# Fitting a helical minibinder to the strands and loop of a DUF4279 protein

A surface that mixes acidic, basic and hydrophobic side chains poses a chemical problem: a binder must cover the nonpolar groups while finding partners for the charges it shields from water. The target here, a DUF4279 domain-containing protein from an unclassified Deinococcus, presents such a surface across several strands and a loop.

Target sequence: MSTLSVKFVASGEFNVKDFTSIAGVSPTRCIEKGERFSNKIPRISEKNRWEYSLPRDSSDIDLDQQVARLTSVFTPNEKAIARFKEECDITYTVLCYFGKSKDSPMPSVFLTSETLSSLSRLRFDIDVDIIEN

Starting minibinder, 71 residues: MNEVSPEIKEKMVYLLVKFLGRSEEDARRIAEIRGENKDRAIDYLVMLVDHEEDPKALAYIDEILAAIQAQ

Structure prediction before any mutation:
Amino acid sequence: MSTLSVKFVASGEFNVKDFTSIAGVSPTRCIEKGERFSNKIPRISEKNRWEYSLPRDSSDIDLDQQVARLTSVFTPNEKAIARFKEECDITYTVLCYFGKSKDSPMPSVFLTSETLSSLSRLRFDIDVDIIEN
Amino acid sequence: MNEVSPEIKEKMVYLLVKFLGRSEEDARRIAEIRGENKDRAIDYLVMLVDHEEDPKALAYIDEILAAIQAQ
């Protein structure tokens, strides 16, 4: 069964509480410098990471809808978020992971101009990967 | 620039081919793109960890992360 996971990551040298305040939303996972990236591996992060993941139980594999849903969480404060990137050593990435089953058709990648505009105003990069399972 | 070393890119290629079923051609393209910056490589590898359950693949991802951080 094909799956789609969409996650925002802010990573770098920044105060995670300050970012939470200007973004107006709590992270789904926050990994501060010196903490493990995950309970699955022993590796520690050398930077702060502020993550917001859409719920995994979503059956919607429409990339545009999921990215638009993610960006809509941040658009109320987009000017503050963009300014924070200009003032701190921080990167913003939307990571999209398609898990394609062998029996499913190849997933289609399509993003509307509205979604692309939202990403640009937020200063979010987007990284899409498709892995056949 | 903070590009990962060619040695680390080869480790990423091995991961992608051996554990994730990519062709060598695709794996090299991915390793070049995501390896052009240490932070981008780390973000990608951590995302793979989130979706990986195979202990052997996880151990190899961890090895690559350690190598990037030691660079």
């Amino acid at each position: 069964m094909s799956t789609l996971s969409v996650k925002f990551v802010a990573s770098g040298e920044f105060n995670v509480k300050d970012f939470t305040s200007i973004a107006g939303v709590s992270p789904t996972r926050c990994i501060e410098k010196g903490e493990r990236f995950s309970n699955k591996i022993p590796r520690i992060s050398e930077k702060n990471r502020w993550e917001y993941s859409l719920p995994r139980d979503s059956s919607d594999i429409d990339l545009d809808q999921q990215v638009a849903r993610l960006t809509s969480v941040f658009t109320p404060n987009e000017k503050a978020i963009a300014r924070f990137k200009e003032e701190c050593d921080i990167t913003y990435t939307v990571l999209c992971y398609f898990g394609k089953s062998k029996d499913s058709p190849m997933p289609s990648v399509f993003l509307t101009s509205e979604t692309l505009s939202s990403l640009s105003r937020l200063r979010f990069d987007i990284d899409v990967d498709i892995i056949e399972n | 620039m903070n590009e990962v070393s060619p040695e680390i890119k080869e480790k990423m290629v091995y991961l992608l081919v051996k554990f994730l079923g990519r062709s060598e051609e695709d794996a090299r393209r991915i390793a070049e793109i995501r390896g052009e910056n240490k932070d981008r490589a780390i973000d990608y590898l951590v995302m793979l960890v989130d979706h990986e359950e195979d202990p052997k693949a996880l151990a190899y991802i961890d090895e690559i992360l350690a190598a990037i951080q030691a660079q």

Every structure and binding outcome here is computed rather than measured. Each variant is compared with its parent, the best design so far, and mutations always refer to the binder.

Initially, binder helix 3 lies against target F37, L95 and Y97. Helix 4 follows the target loop around R43, while helix 2 reaches target D127.

## R34→E/D62→S/L65→F/A66→P

With R34→E/D62→S/L65→F/A66→P, predicted binding goes down sharply. The variant cannot be placed reliably, so explanations rest on the parent's contacts. Glutamate replaces an arginine paired with target D127, and the other mutations alter the helix 4 face touching target R43. Charge repulsion and a proline-distorted helix are both plausible causes.

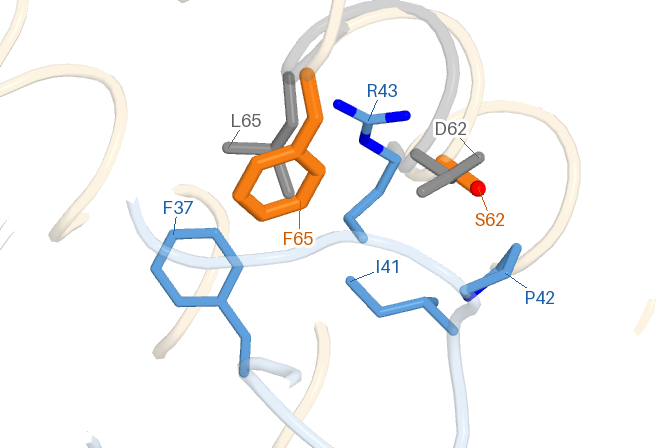
D62→S and L65→F near target F37, I41, P42 and R43, with old side chains gray, new ones orange and target residues blue. Here and below, any dashes link polar atoms that lie close in one sampled model; the description keeps to bonds found in a majority of the models.

## I30→L/L48→I/A66→L/Q69→N

According to the prediction, the I30→L/L48→I/A66→L/Q69→N variant binds worse than the parent. In helix 4, the shorter N69 keeps the hydrogen bond to the target I44 backbone but no longer rests against target R43. Binder L30 also loses a faint contact with target D129. These losses may outweigh new packing between binder L65 and target F37.

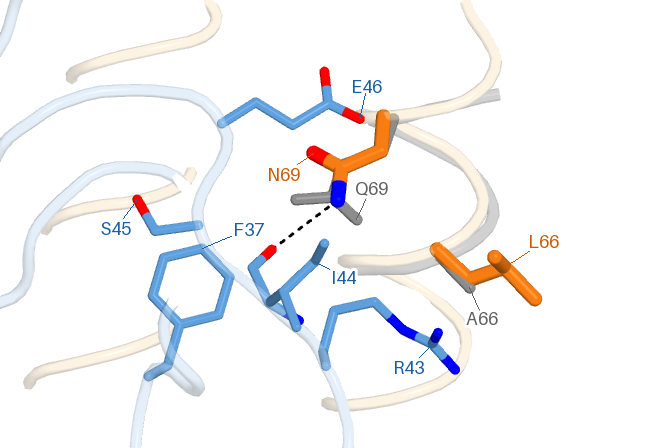
Q69→N and A66→L beside target R43, I44 and E46.

## R40→M/L48→I/E52→F/L65→K

With R40→M/L48→I/E52→F/L65→K, the modeled association seems to deteriorate greatly, and no dependable binding geometry emerges. In the parent, L65 lies against target R43, so a lysine there could be repelled, although the other mutations may share the blame.

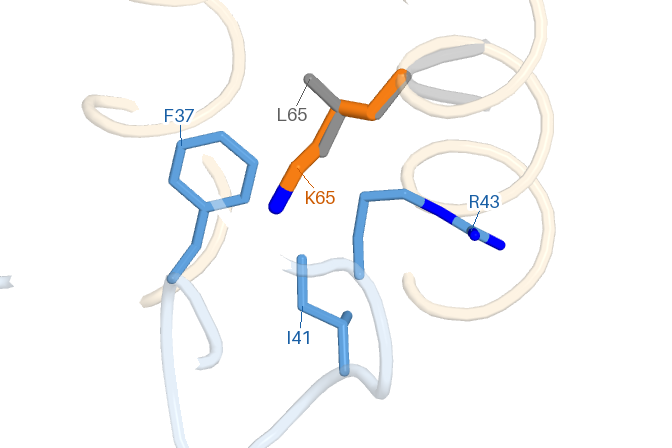
L65→K, superimposed on the parent's pose, near target F37, I41 and R43.

## D43→N/E53→D

Variant D43→N/E53→D shows essentially no change in predicted affinity and is not kept. In helix 3, N43 exchanges a salt bridge to target R49 for a hydrogen bond and adds packing against target L95. Binder loop residue D53 preserves the salt bridge to target K40.

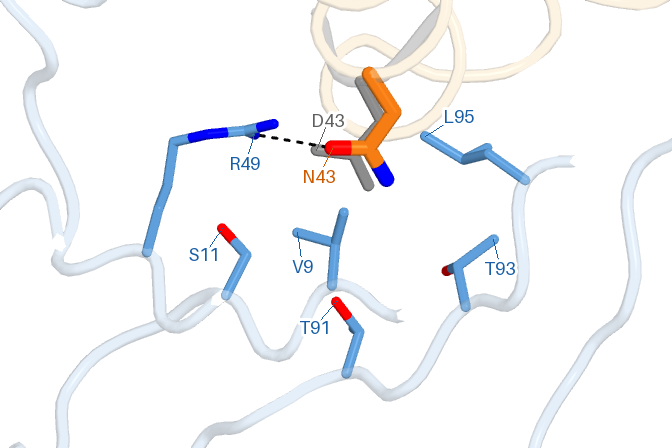
D43→N among target V9, R49, T93 and L95.

## R34→K/D43→N

The R34→K/D43→N variant is expected to bind more strongly than the parent. K34, in helix 2, retains the salt bridge to target D127 but gives up arginine's hydrogen bond to the target V128 backbone. Binder N43 again meets target R49 and L95. The previous variant hints that lysine, alone or together with N43, makes the difference, but the contacts do not show why. This variant becomes the parent.

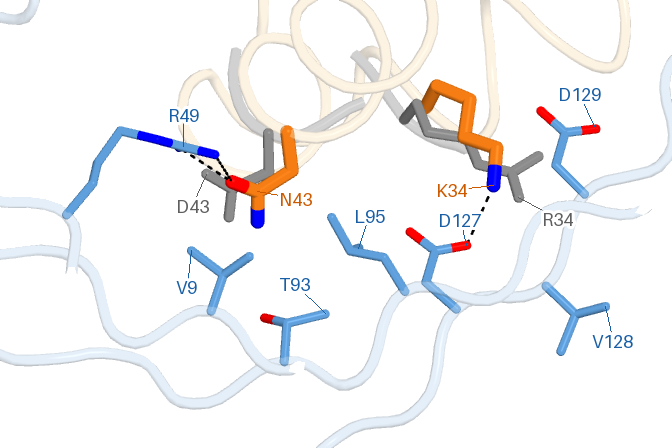
D43→N and R34→K with target R49, L95, D127 and V128.

## D39→E/Y44→M/V49→L/Q69→K

With D39→E/Y44→M/V49→L/Q69→K, computed binding falls steeply. In helix 3, M44 only grazes target D129, against which tyrosine had packed, and binder H51 loses contact with target Y97. Binder K69 gains a salt bridge to target E46 but loses the hydrogen bond to the target I44 backbone. The new contacts, including those of binder E39 and L49, apparently cannot compensate.

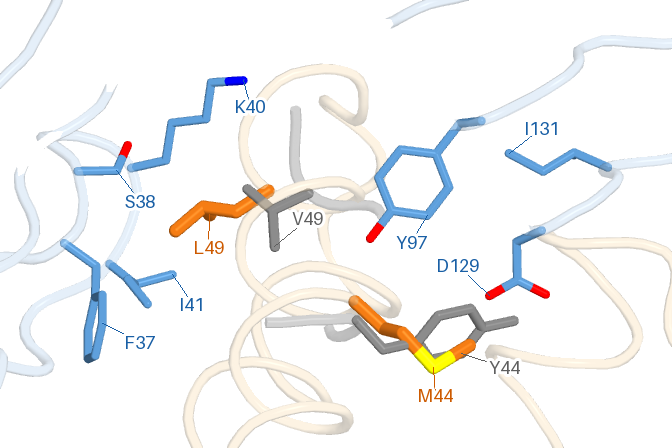
V49→L and Y44→M with target F37, K40, Y97 and D129.

## S5→L/L20→K/I30→K/Y44→F

According to the prediction, the S5→L/L20→K/I30→K/Y44→F variant binds better than the parent. K30, in helix 2, forms a salt bridge with target D129, where isoleucine made no lasting contact. Binder K20, K30 and F44 all pack against target I131, while binder L5 has no stable partner.

Lysine plausibly suits this strand because its hydrocarbon stem can cover isoleucine while its charged tip reaches aspartate. No single mutation is isolated, however, and all four pass into the new parent.

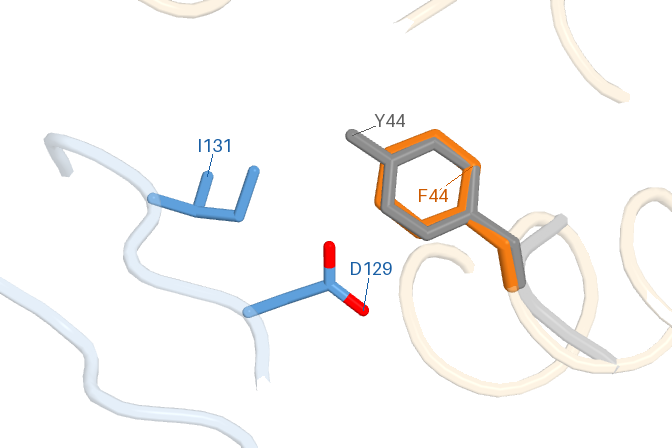
Y44→F beside target D129 and I131.

## F44→E/H51→V/A66→D/Q69→V

With F44→E/H51→V/A66→D/Q69→V, the predicted association deteriorates severely. E44 replaces aromatic packing with a negative charge beside target D129, a likely source of repulsion. Binder V51 loses the contact with target Y97, and the V69 side chain cannot hydrogen-bond to the target backbone. A new salt bridge from binder D66 to target R43 appears insufficient to offset this.

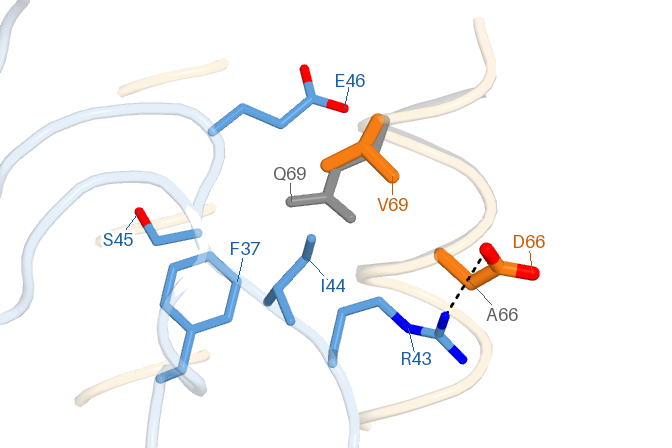
Q69→V and A66→D near target R43, I44 and E46.

## F19→Y/K34→E/V46→I/D50→N

Variant F19→Y/K34→E/V46→I/D50→N, modeled against the target, shows a loss in affinity. Binder K34 had paired with target D127 and D129, whereas E34 confronts them with a like charge. In helix 3, neutral N50 forfeits the salt bridges to target K7 and R29. Contacts at binder positions 19 and 46 are unchanged, so electrostatics is the likelier cause.

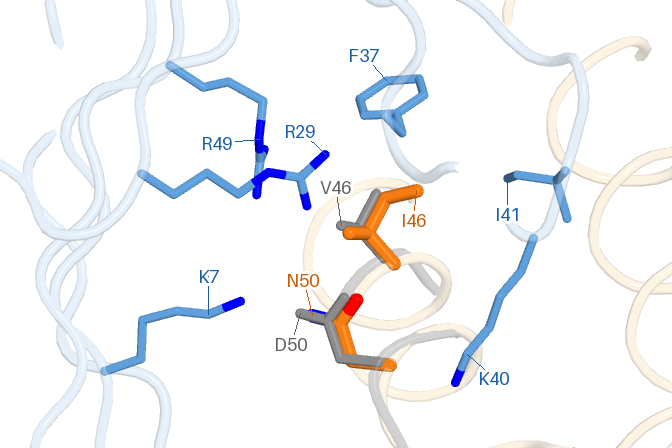
D50→N and V46→I with target K7, R29, F37 and K40.

## D39→E/N43→D/M47→V/L58→F

The D39→E/N43→D/M47→V/L58→F variant is expected to show weaker binding than the parent. V47 still touches target L95 and Y97 but lacks methionine's reach to target K7, and its branched side chain may suit helix 3 less well. Binder D43 regains its salt bridge to target R49, while binder E53 loses its own to target K40.

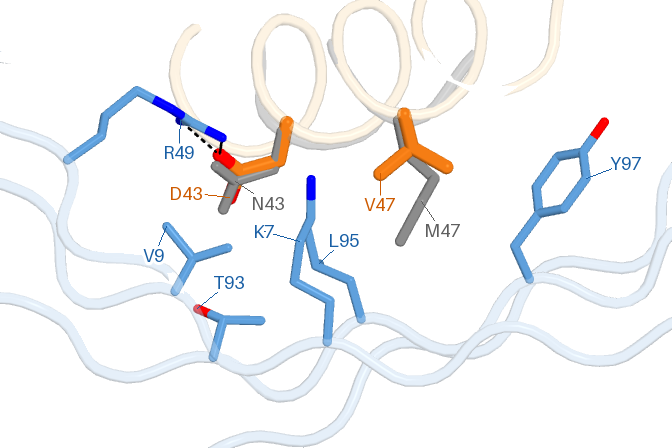
N43→D and M47→V with target K7, R49, L95 and Y97.

## K20→R/I42→W/D62→F/Q69→H

With K20→R/I42→W/D62→F/Q69→H, predicted binding drops a long way. The modeled complex is too uncertain to interpret. Phenylalanine cannot reproduce the salt bridge and hydrogen bond from binder D62 to target R43, and tryptophan may be too bulky where binder I42 met target F37.

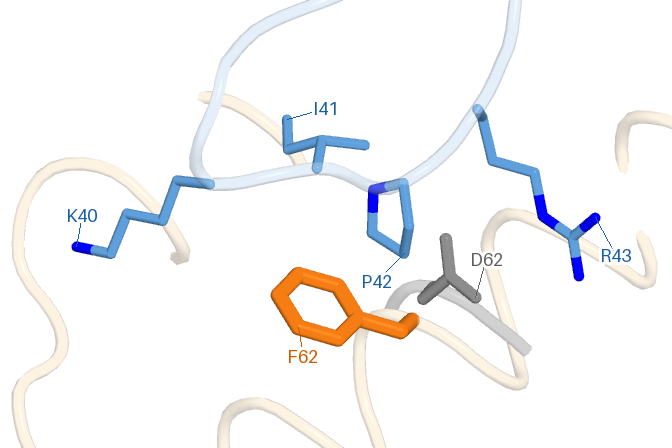
D62→F near target K40, I41, P42 and R43.

## K30→I/K34→R/R40→L/I42→L

The prediction has the K30→I/K34→R/R40→L/I42→L variant binding worse than the parent. Binder I30 and L40 lose salt bridges to target D129 and D127, respectively, and packing against target I131 and F37 thins. Binder R34 keeps lysine's salt bridges and restores the hydrogen bond to target V128, so the damage probably arises elsewhere.

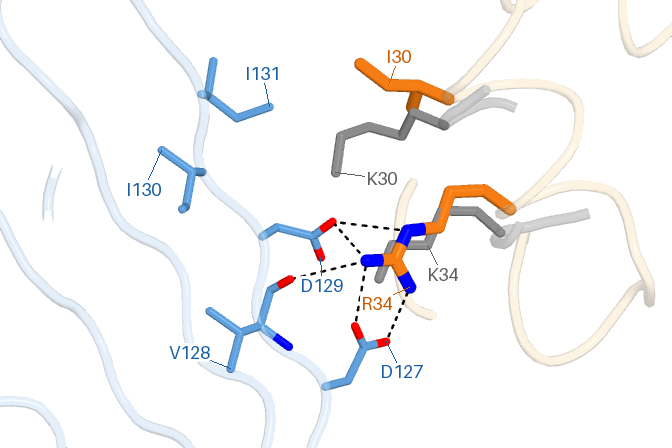
K34→R and K30→I along target D127 through I131.

## F44→L/L65→A

With F44→L/L65→A, the computed association seems to weaken. Binder L44 still lies against target D129 but no longer reaches target I131, while binder A65 meets target R43 with a smaller side chain. Reduced nonpolar coverage could explain the result, despite new contacts elsewhere on helix 3.

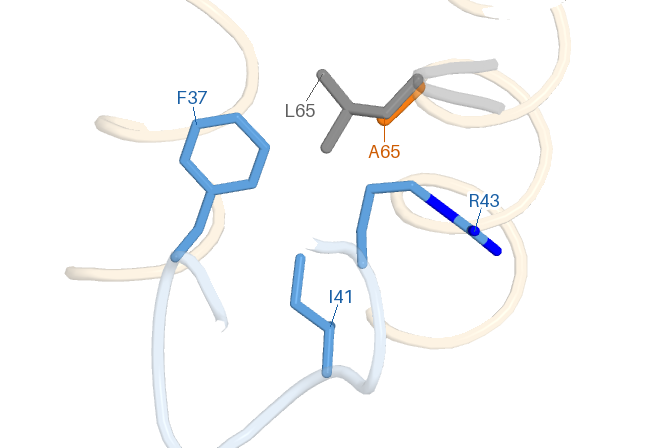
L65→A near target F37, I41 and R43.

## R22→H/L65→P

Variant R22→H/L65→P registers a loss in predicted affinity. Binder loop residue H22 loses the hydrogen bond to the target I130 backbone, although binder K30 takes it over. P65 only brushes target R43, and binder Q69 stops packing against that residue. Proline, which lacks a backbone amide hydrogen, probably disturbs helix 4.

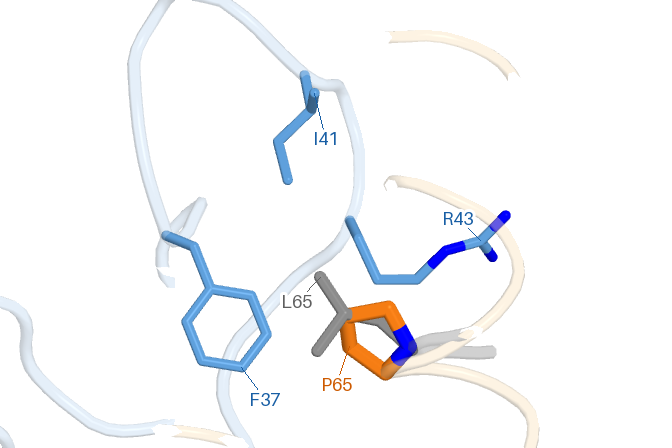
L65→P beside target F37, I41 and R43.

## E52→T/D62→N

The E52→T/D62→N variant is expected to bind on par with the parent, which is retained. The hydrogen bond from binder loop position 52 to target K40 uses the binder's backbone and survives. Binder N62 loses the salt bridge to target R43 but still bonds to its backbone, suggesting that charge is dispensable at this position.

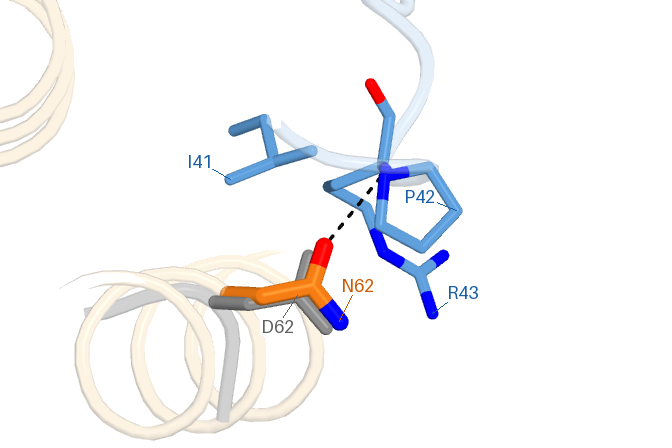
D62→N with target I41, P42 and R43.

## R22→E/V46→I

With R22→E/V46→I, predicted binding stays about level, and the parent is kept. Binder K30 again takes over the hydrogen bond to target I130, this time giving up its salt bridge to target D129. Binder I46 covers target F37 as valine did. The rearrangement may explain why losing R22 is tolerated.

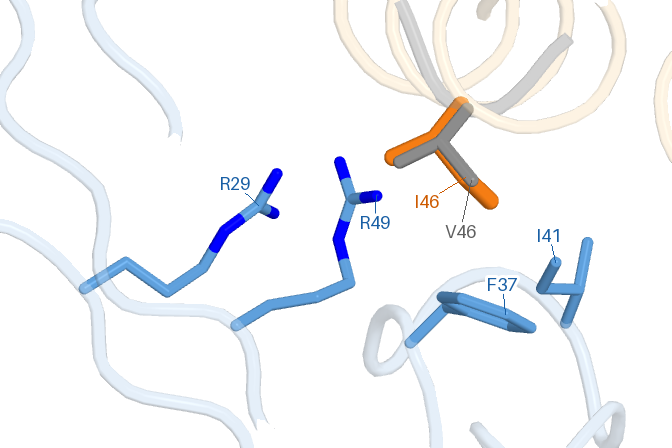
V46→I among target R29, F37, I41 and R49.

## The resulting design and what the target favors

The best design carries S5→L/L20→K/I30→K/R34→K/D43→N/Y44→F. It is predicted to bind better than the starting design, and its interface is modeled with confidence.

Final sequence: MNEVLPEIKEKMVYLLVKFKGRSEEDARRKAEIKGENKDRAINFLVMLVDHEEDPKALAYIDEILAAIQAQ

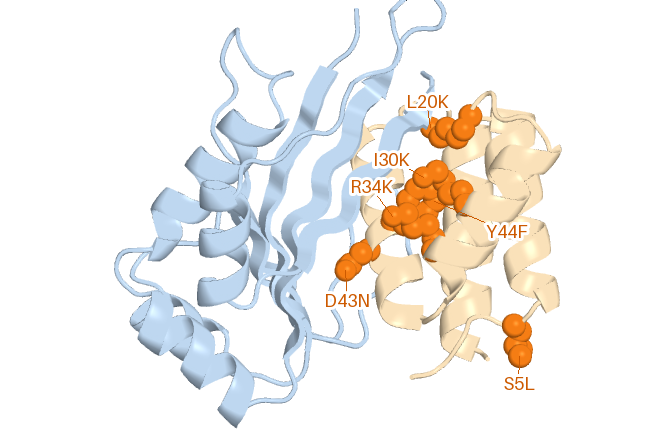
The final complex, with the target pale blue, the binder pale orange and side chains that differ from the start as orange spheres.

Because the mutations came in groups, preferences at single positions remain inferences. The predictions favor positive side chains at binder positions 30, 34 and 40, facing target D127 and D129. Beside them, they favor an aromatic ring at position 44, which joins binder K20 and K30 in covering target I131.

Along helix 3, the favored pattern places moderately sized hydrophobic residues at 42 and 46 against target F37, methionine at 47 over target L95 and Y97, and histidine at 51 against target Y97. An acid at 50 pairs with target K7 and R29, while a neutral amide at 43 suffices for target R49. Helix 4 appears best served by leucine at 65 and by side chains that hydrogen-bond to the target loop's backbone: aspartate or asparagine at 62 and glutamine at 69.

The predictions disfavor designs with acids at binder positions 34 or 44, bulky aromatics at 42 and 62, or proline within helix 4.